# Reshaping a nanobody against a death-on-curing toxin

The target is a type II toxin-antitoxin system death-on-curing family toxin from Gammaproteobacteria: MIDLDDLTHLTALEIRAIHDSILMGNPGLKGSRPDLSVDSLIGRIHTNLAYQPAASIAEVAALYAEVIARGHVFNDGNKRTALVCMLTFLDLNGYTLKADQNAVADQMVDLAEGKLGRQLFSTWLAPKLLSH

The starting binder is a nanobody: QVQLVEYGGGSVQAGGYLRLSCVASGSITRFWAMGWYRQAPGKERELVASIYGGIYTNYADSVKGRFTISRDNAKNTVYLQMNSLKPEDTAVYYCAANARVGVTPDYWGQGTQVTVSS

Here is the predicted structure of the unmutated complex.
């Protein structure tokens, strides 16, 4: 059983690096909004966990995806950055998501648009996580 | 400490295919991202394909639909299946990996030549 209080989290630098790496292959409007910082995304994730502790790693992963996809910190690539950050977070903590890439992409669109809530997304994720 | 070794380069005629593989070895065997880059003579090195978390793939527009990246996480091996090859795909292909999260890969292979003749 994984200790939810002892997870390896992404840093702001890591989130930005993931974003910039994604845009290298599929160029878009790079950078972030001048009045927002990537630090705010990590801060919101940690604040959420402090006030509403997660019951599973799937819930923490879903929180990463939601906060980053809806955060509007980046000029482009928020959904893609959110997905890869969630996947990287899972990998750092010993899990791989086993799912069809198109199905994951559809979930991310619905999550970003508010049509899918974080809790339902975590329920969808949970049975698809494989431990290393 | 970490070594990336590419396999599978060579010469083919246009329309052909090649499969590259890259095996990571050394003291660090877990990478959050791996990818393939290429450099043609007189050009800058460019991203060809990258793979994150074993499932999310990202491709340069010039290879989309023709190349497929995949990864065997258990063996830290990444593959590049190259189909419908064109003379403009001629380049030295490099395997790269990110152990620390960063824009620029931390580790690079020595490169393998791919030559596509008309």
């Amino acid at each position: 059983m994984i200790d939810l209080d002892d997870l390896t989290h992404l840093t702001a630098l890591e989130i930005r690096a993931i974003h910039d790496s994604i845009l290298m292959g599929n160029p878009g409007l790079k950078g972030s909004r001048p009045d927002l910082s990537v630090d705010s995304l990590i801060g919101r994730i940690h604040t959420n966990l402090a006030y509403q502790p997660a019951a599973s790693i799937a819930e923490v992963a879903a929180l990463y995806a939601e906060v980053i996809a809806r955060g509007h910190v980046f000029n482009d690539g928020n959904k893609r950055t959110a997905l890869v950050c969630m996947l990287t977070f899972l990998d750092l903590n010993g899990y791989t998501l086993k799912a069809d890439q198109n199905a994951v992409a559809d979930q991310m669109v619905d999550l970003a648009e508010g049509k899918l809530g974080r809790q339902l997304f975590s329920t969808w994720l949970a049975p698809k996580l494989l431990s290393h | 400490q970490v070594q990336l070794v590419e396999y599978g380069g060579g010469s083919v005629q246009a329309g052909g295919y090649l499969r590259l593989s890259c095996v990571a070895s050394g003291s660090i065997t877990r990478f959050w991202a791996m990818g393939w880059y290429r450099q043609a003579p007189g050009k800058e090195r460019e991203l060809v394909a990258s793979i994150y978390g074993g499932i999310y793939t990202n491709y340069a527009d010039s290879v989309k639909g023709r190349f497929t990246i995949s990864r065997d996480n258990a063996k830290n091996t990444v593959y590049l299946q190259m189909n419908s090859l064109k003379p403009e795909d001629t380049a030295v292909y490099y395997c790269a990996a990110n152990a620390r999260v960063g824009v620029t890969p931390d580790y690079w292979g020595q490169g393998t030549q791919v030559t596509v003749s008309s």

The target site spans helical stretches around I18 and V84, a loop at G25, and nearby L97 and Q101. All three of the nanobody's binding loops (CDRs) reach it.

All structures and binding effects here are computed, and would need experiments to confirm them. Each mutant is built from and compared with the baseline, the best design so far. Mutations are always in the binder.

## F31→L and N58→E

Q: F31 in CDR1 grazes target D91, and N58 in CDR2 rests against target G25. What do leucine and glutamate do here?

A: The mutant ranks lower. L31 has no lasting contact and E58 only brushes target I22, so lost packing may be the cost.

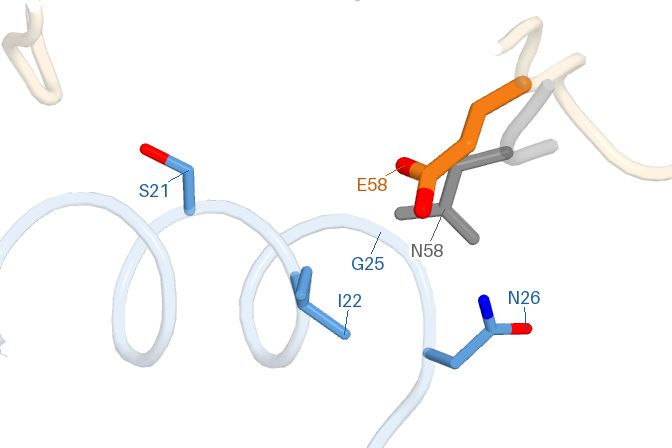
N58→E, with the old side chain gray, the new one orange, and target S21, I22, G25 and N26 blue. The close-ups each come from a single predicted structure, whose polar contacts are dashed; the text counts only contacts that most of the models share.

## T57→V and N58→S

Q: In CDR2, T57 hydrogen-bonds to target Q101 while N58 meets target G25. How do valine and serine compare?

A: Predicted binding is weaker. Neither keeps a steady contact, plausibly because valine lacks threonine's hydroxyl and serine has less reach than asparagine.

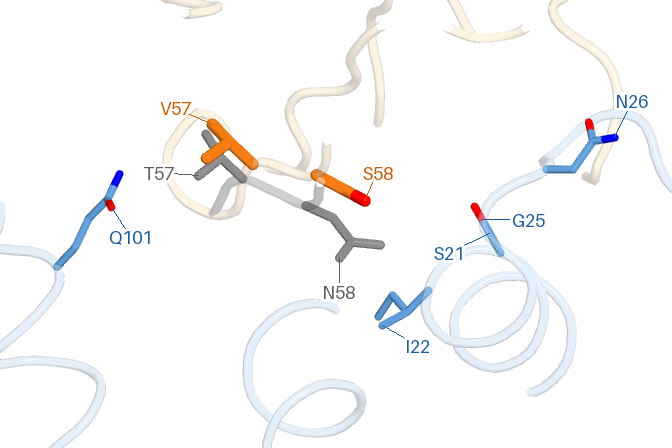
T57→V and N58→S near target G25, N26 and Q101.

## I55→F and Y59→L

Q: CDR2's I55 lies against target L87 and L97, while Y59 skims target G25. What follows from phenylalanine and leucine?

A: Predicted affinity rises, making this the baseline. F55 contacts target L87, Q101 and V104, with a backbone hydrogen bond to Q101. L59's backbone bonds to target N26, and binder A60 and D61 engage target G25. A closer fit along that loop may help, though neither mutation can be credited alone.

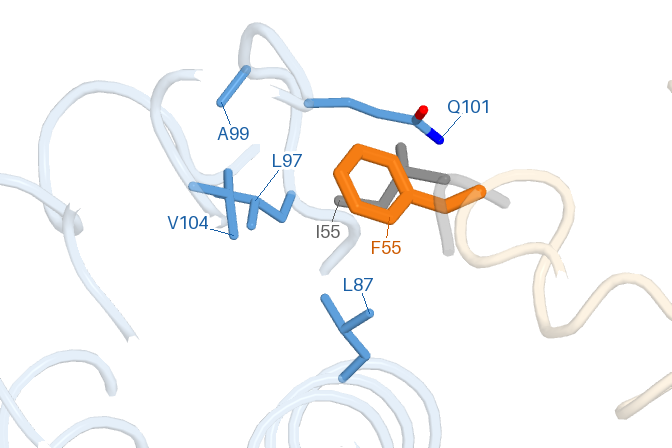
I55→F among target L87, L97, Q101 and V104.

## F55→I and V103→I

Q: F55 touches target L87, Q101 and V104, and CDR3's V103 touches target A17 and M24. What if both become isoleucine?

A: The pair is predicted to destabilize the complex. Both isoleucines find packing partners, but the backbone bond to target Q101 disappears, as does binder W32's hydrogen bond to target T88. Those losses may explain the drop.

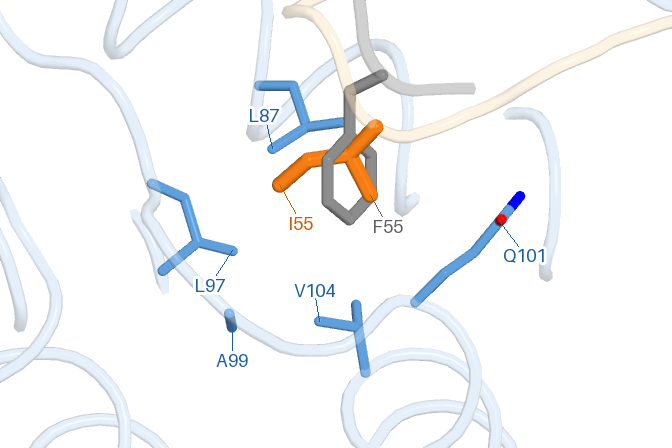
F55→I beside target L87, L97, Q101 and V104.

## W32→H and V101→R

Q: CDR1's W32 contacts target I18 and bonds to T88, while CDR3's V101 sits against target E14 and I18. How do histidine and arginine fare?

A: Predicted affinity falls sharply. No reliable pose emerges, so contacts cannot explain why, although both mutations remove hydrophobic surface beside target I18.

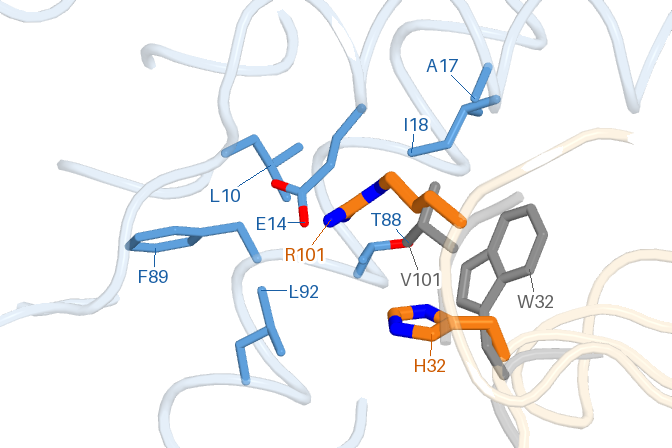
W32→H and V101→R laid onto the baseline pose, near target E14, I18 and T88.

## W32→Y and Y52→S

Q: W32 spans target I18 and T88. CDR2's Y52 hydrogen-bonds twice to target S21 and leans on V84. What happens with tyrosine and serine, respectively?

A: This mutant ranks far lower and cannot be placed with confidence. Shrinking both aromatic residues may leave the space between the target helices underfilled.

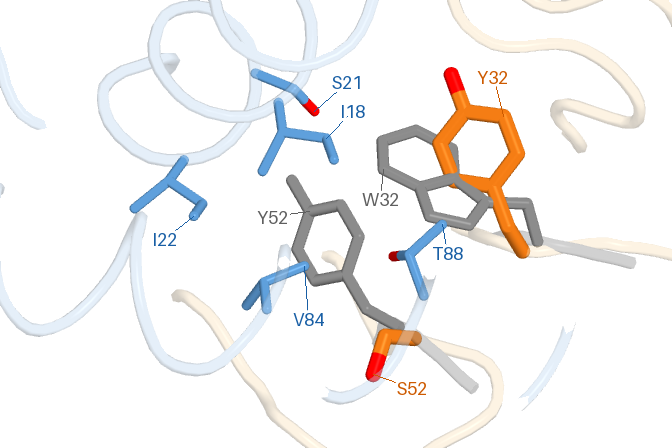
W32→Y and Y52→S overlaid on the baseline pose, with target I18, S21, V84 and T88.

## Y56→L and N58→M

Q: CDR2's Y56 covers target R80, L83 and V84, and N58 now hydrogen-bonds to target I22, M24 and N26. What do leucine and methionine change?

A: Predicted binding is about the same, so the baseline stays. L56 retains target L83 and V84, M58 meets target I22 and R80, and binder W32 gains target V84. New packing may offset the lost hydrogen bonds.

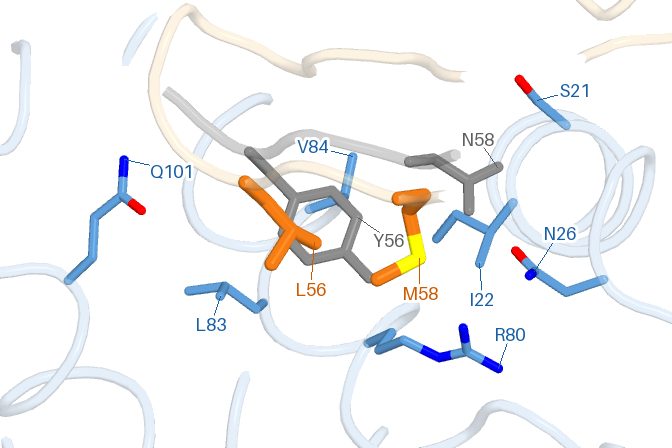
Y56→L and N58→M with target I22, N26, R80, L83 and V84.

## Y52→W and F55→Y

Q: Y52 bonds to target S21, and F55 nestles against target L87, Q101 and V104. What comes of the larger tryptophan and tyrosine?

A: Predicted binding is far weaker, with no trustworthy pose. Tryptophan may crowd the site and lacks Y52's hydroxyl, but Y55 could also contribute.

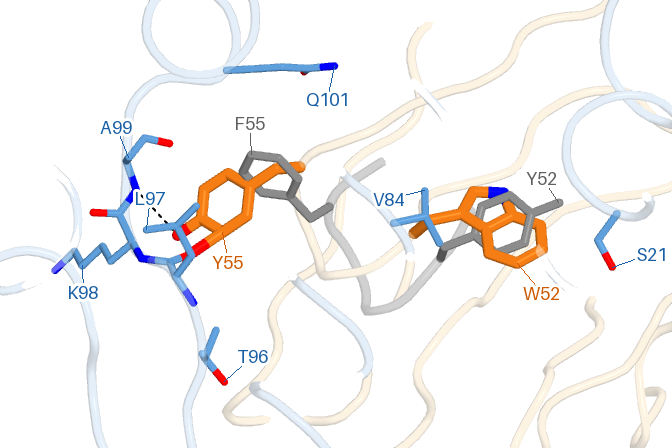
Y52→W and F55→Y near target S21, V84, L97 and Q101.

## G53→V and T104→N

Q: Neither G53 in CDR2 nor T104 in CDR3 steadily touches the target. Do valine and asparagine make a difference?

A: They are predicted to stabilize the complex, and both carry forward. V53 reaches target L87, T88 and D91, while N104 stays out of contact. Filling the space beside glycine is the likelier cause, though it is not tested alone. The gain comes despite losing binder R30's salt bridge to target D91.

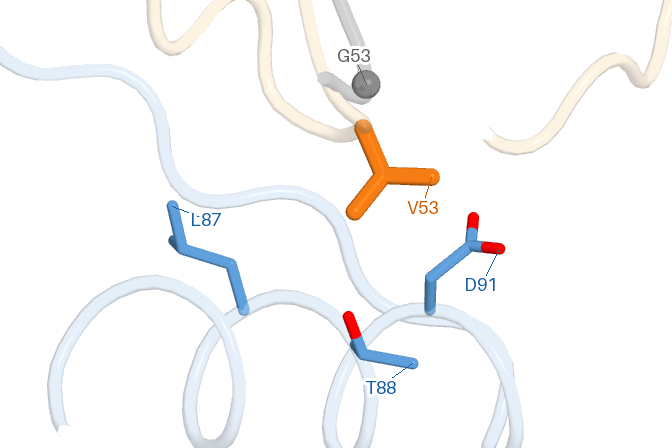
G53→V facing target L87, T88 and D91.

## F55→L and L59→Q

Q: In this baseline F55 only grazes target Q101, and L59's backbone bonds to target N26. What about leucine and glutamine?

A: The mutant ranks higher and becomes the baseline. L55 settles against target L87 and L97, Q59 keeps the backbone bond, and binder Y52 adds packing with target S21 and I22. Leucine may fit better alongside V53, though glutamine's share is unknown.

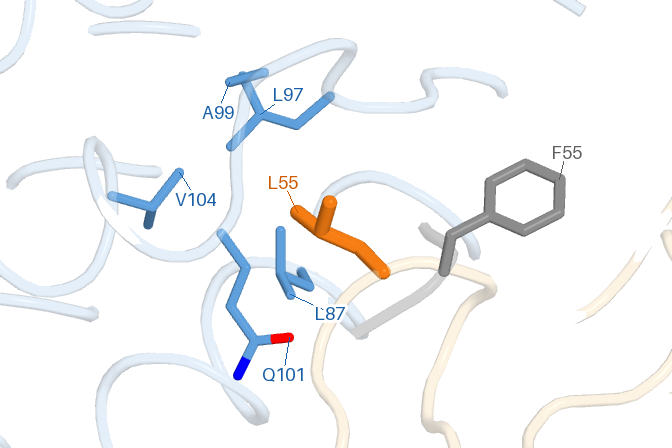
F55→L among target L87, L97, Q101 and V104.

## Y52→F and Y56→H

Q: Y52 bonds to target S21, and Y56 lies across target R80, L83 and V84. How do phenylalanine and histidine compare?

A: Predicted affinity falls steeply, and the pose is uncertain. Phenylalanine has no hydroxyl for target S21, and histidine is less hydrophobic than tyrosine. Either could matter.

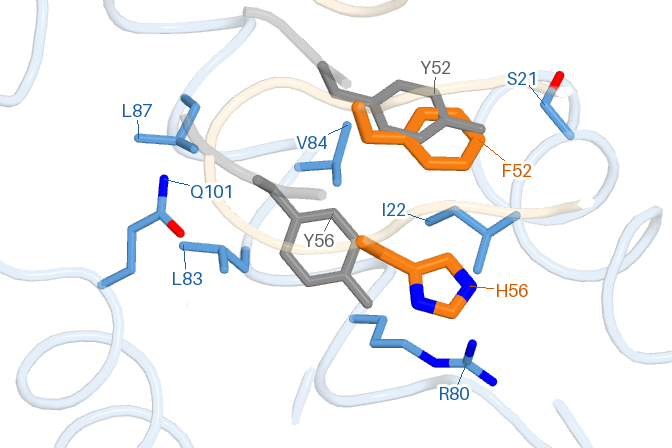
Y52→F and Y56→H beside target S21, R80, L83 and V84.

## W32→H and Y56→H

Q: W32 contacts target I18 and T88, and Y56 contacts target R80, L83 and V84. What if each becomes histidine?

A: The design ranks far lower and lacks a dependable pose. Small polar rings probably cover these largely hydrophobic patches poorly.

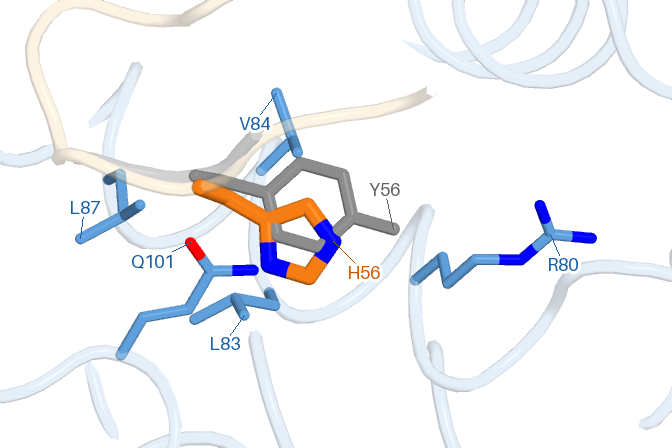
Y56→H laid onto the baseline pose, near target R80, L83 and V84.

## Y52→M and V103→I

Q: Y52 engages target S21, I22 and V84, while V103 meets target A17 and M24. Where do methionine and isoleucine lead?

A: Predicted binding is much weaker, with the pose unresolved. Methionine offers neither ring nor hydroxyl, making it the likelier cause, although V103→I also appears in an earlier lower-ranking mutant.

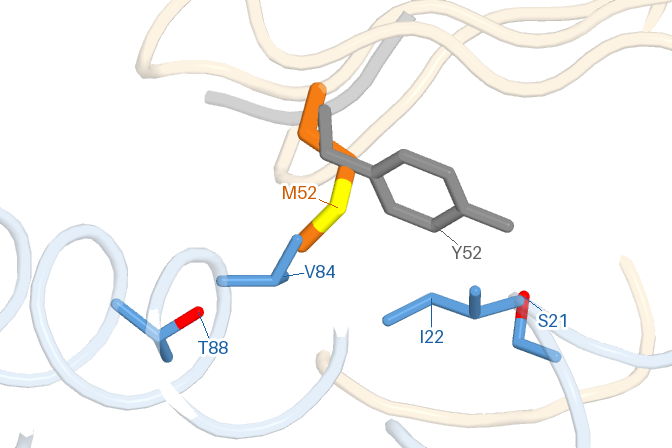
Y52→M superimposed on the baseline pose, with target S21, I22, V84 and T88.

## W32→Q and Y52→K

Q: W32 and Y52 bond to target T88 and S21, respectively, amid hydrophobic neighbors. What is the effect of glutamine and lysine?

A: They are predicted to destabilize the complex greatly, and no clear pose results. Both can hydrogen-bond, but flexible polar chains presumably cannot replace broad rings.

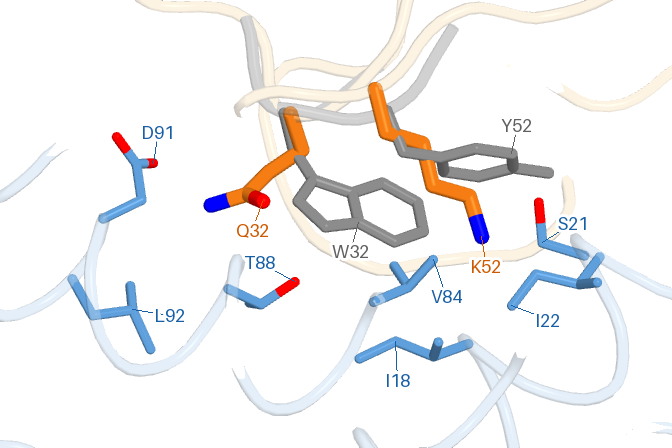
W32→Q and Y52→K placed on the baseline pose, near target I18, S21, V84 and T88.

## V53→K and L55→F

Q: V53 touches target L87 and D91, and L55 touches target L87 and L97. What do lysine and phenylalanine bring?

A: Predicted affinity falls. K53 forms a salt bridge with target D91 but leaves L87, while F55 adds target Q101 and V104. The extra contacts do not explain the decline; lost hydrophobic packing at 53 might.

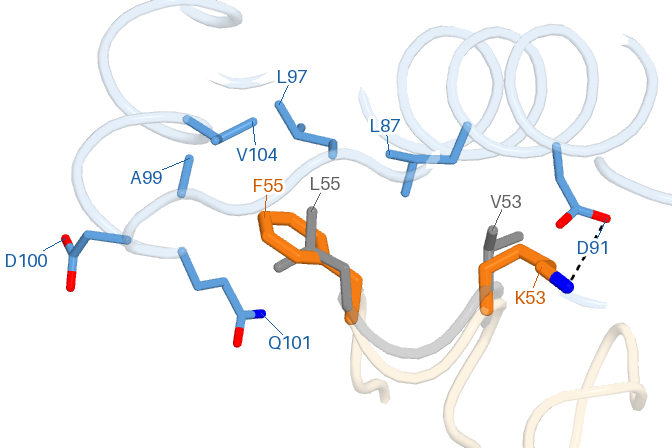
V53→K and L55→F with target L87, D91, L97, Q101 and V104.

## W32→H and N58→T

Q: W32 meets target I18 and T88, and N58 bonds to target I22 and N26. How do histidine and threonine perform?

A: The mutant ranks much lower. H32 keeps tryptophan's partners, including the hydrogen bond, whereas T58 merely brushes target N26. The smaller ring and the lost bonds at 58 may both count.

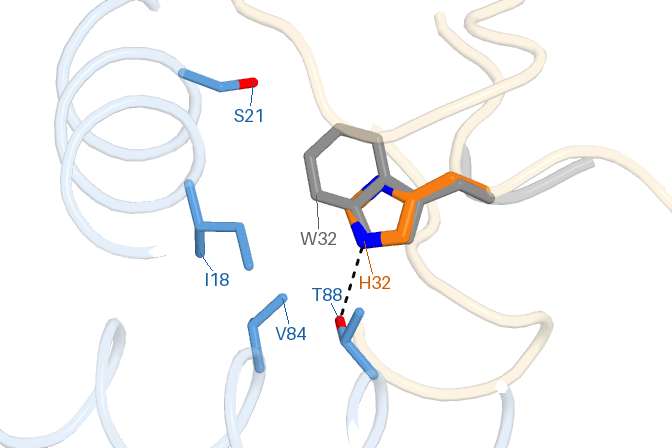
W32→H beside target I18, S21, V84 and T88.

## The final design: G53→V, I55→L, Y59→Q and T104→N

The best design comes from the F55→L and L59→Q mutant. It ranks far higher than the start and has a confidently predicted interface: QVQLVEYGGGSVQAGGYLRLSCVASGSITRFWAMGWYRQAPGKERELVASIYVGLYTNQADSVKGRFTISRDNAKNTVYLQMNSLKPEDTAVYYCAANARVGVNPDYWGQGTQVTVSS

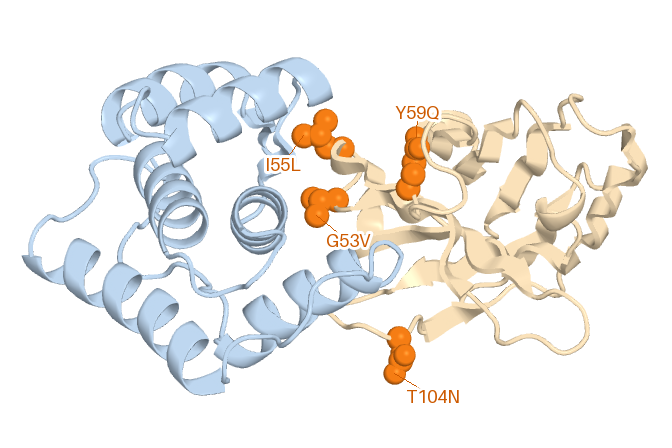
The final complex, with the target pale blue, the binder pale orange, and side chains that differ from the start as orange spheres.

## What this target wants

The predictions favor an aromatic core: W32 against target I18 and T88, and Y52 bonded to target S21 while touching I22 and V84. Every mutant altering either ranks far lower, though each carries a second mutation.

Around that core, they favor moderate hydrophobic side chains: V53 and L55 by target L87, and V101 and V103 along the target stretch from E14 to M24. Position 56 appears to need hydrophobic surface for target L83 and V84, from tyrosine or, alongside M58, leucine.

At the edge, they favor hydrogen bonds from T57 to target Q101, from N58 to target I22 and N26, and from the backbones of Q59 and D61 to target N26 and G25.

The predictions argue against replacing W32 or Y52, or giving up the bonds at 57 and 58 without compensating packing. Adding charge also looks unpromising at the positions tried, even when it creates a salt bridge.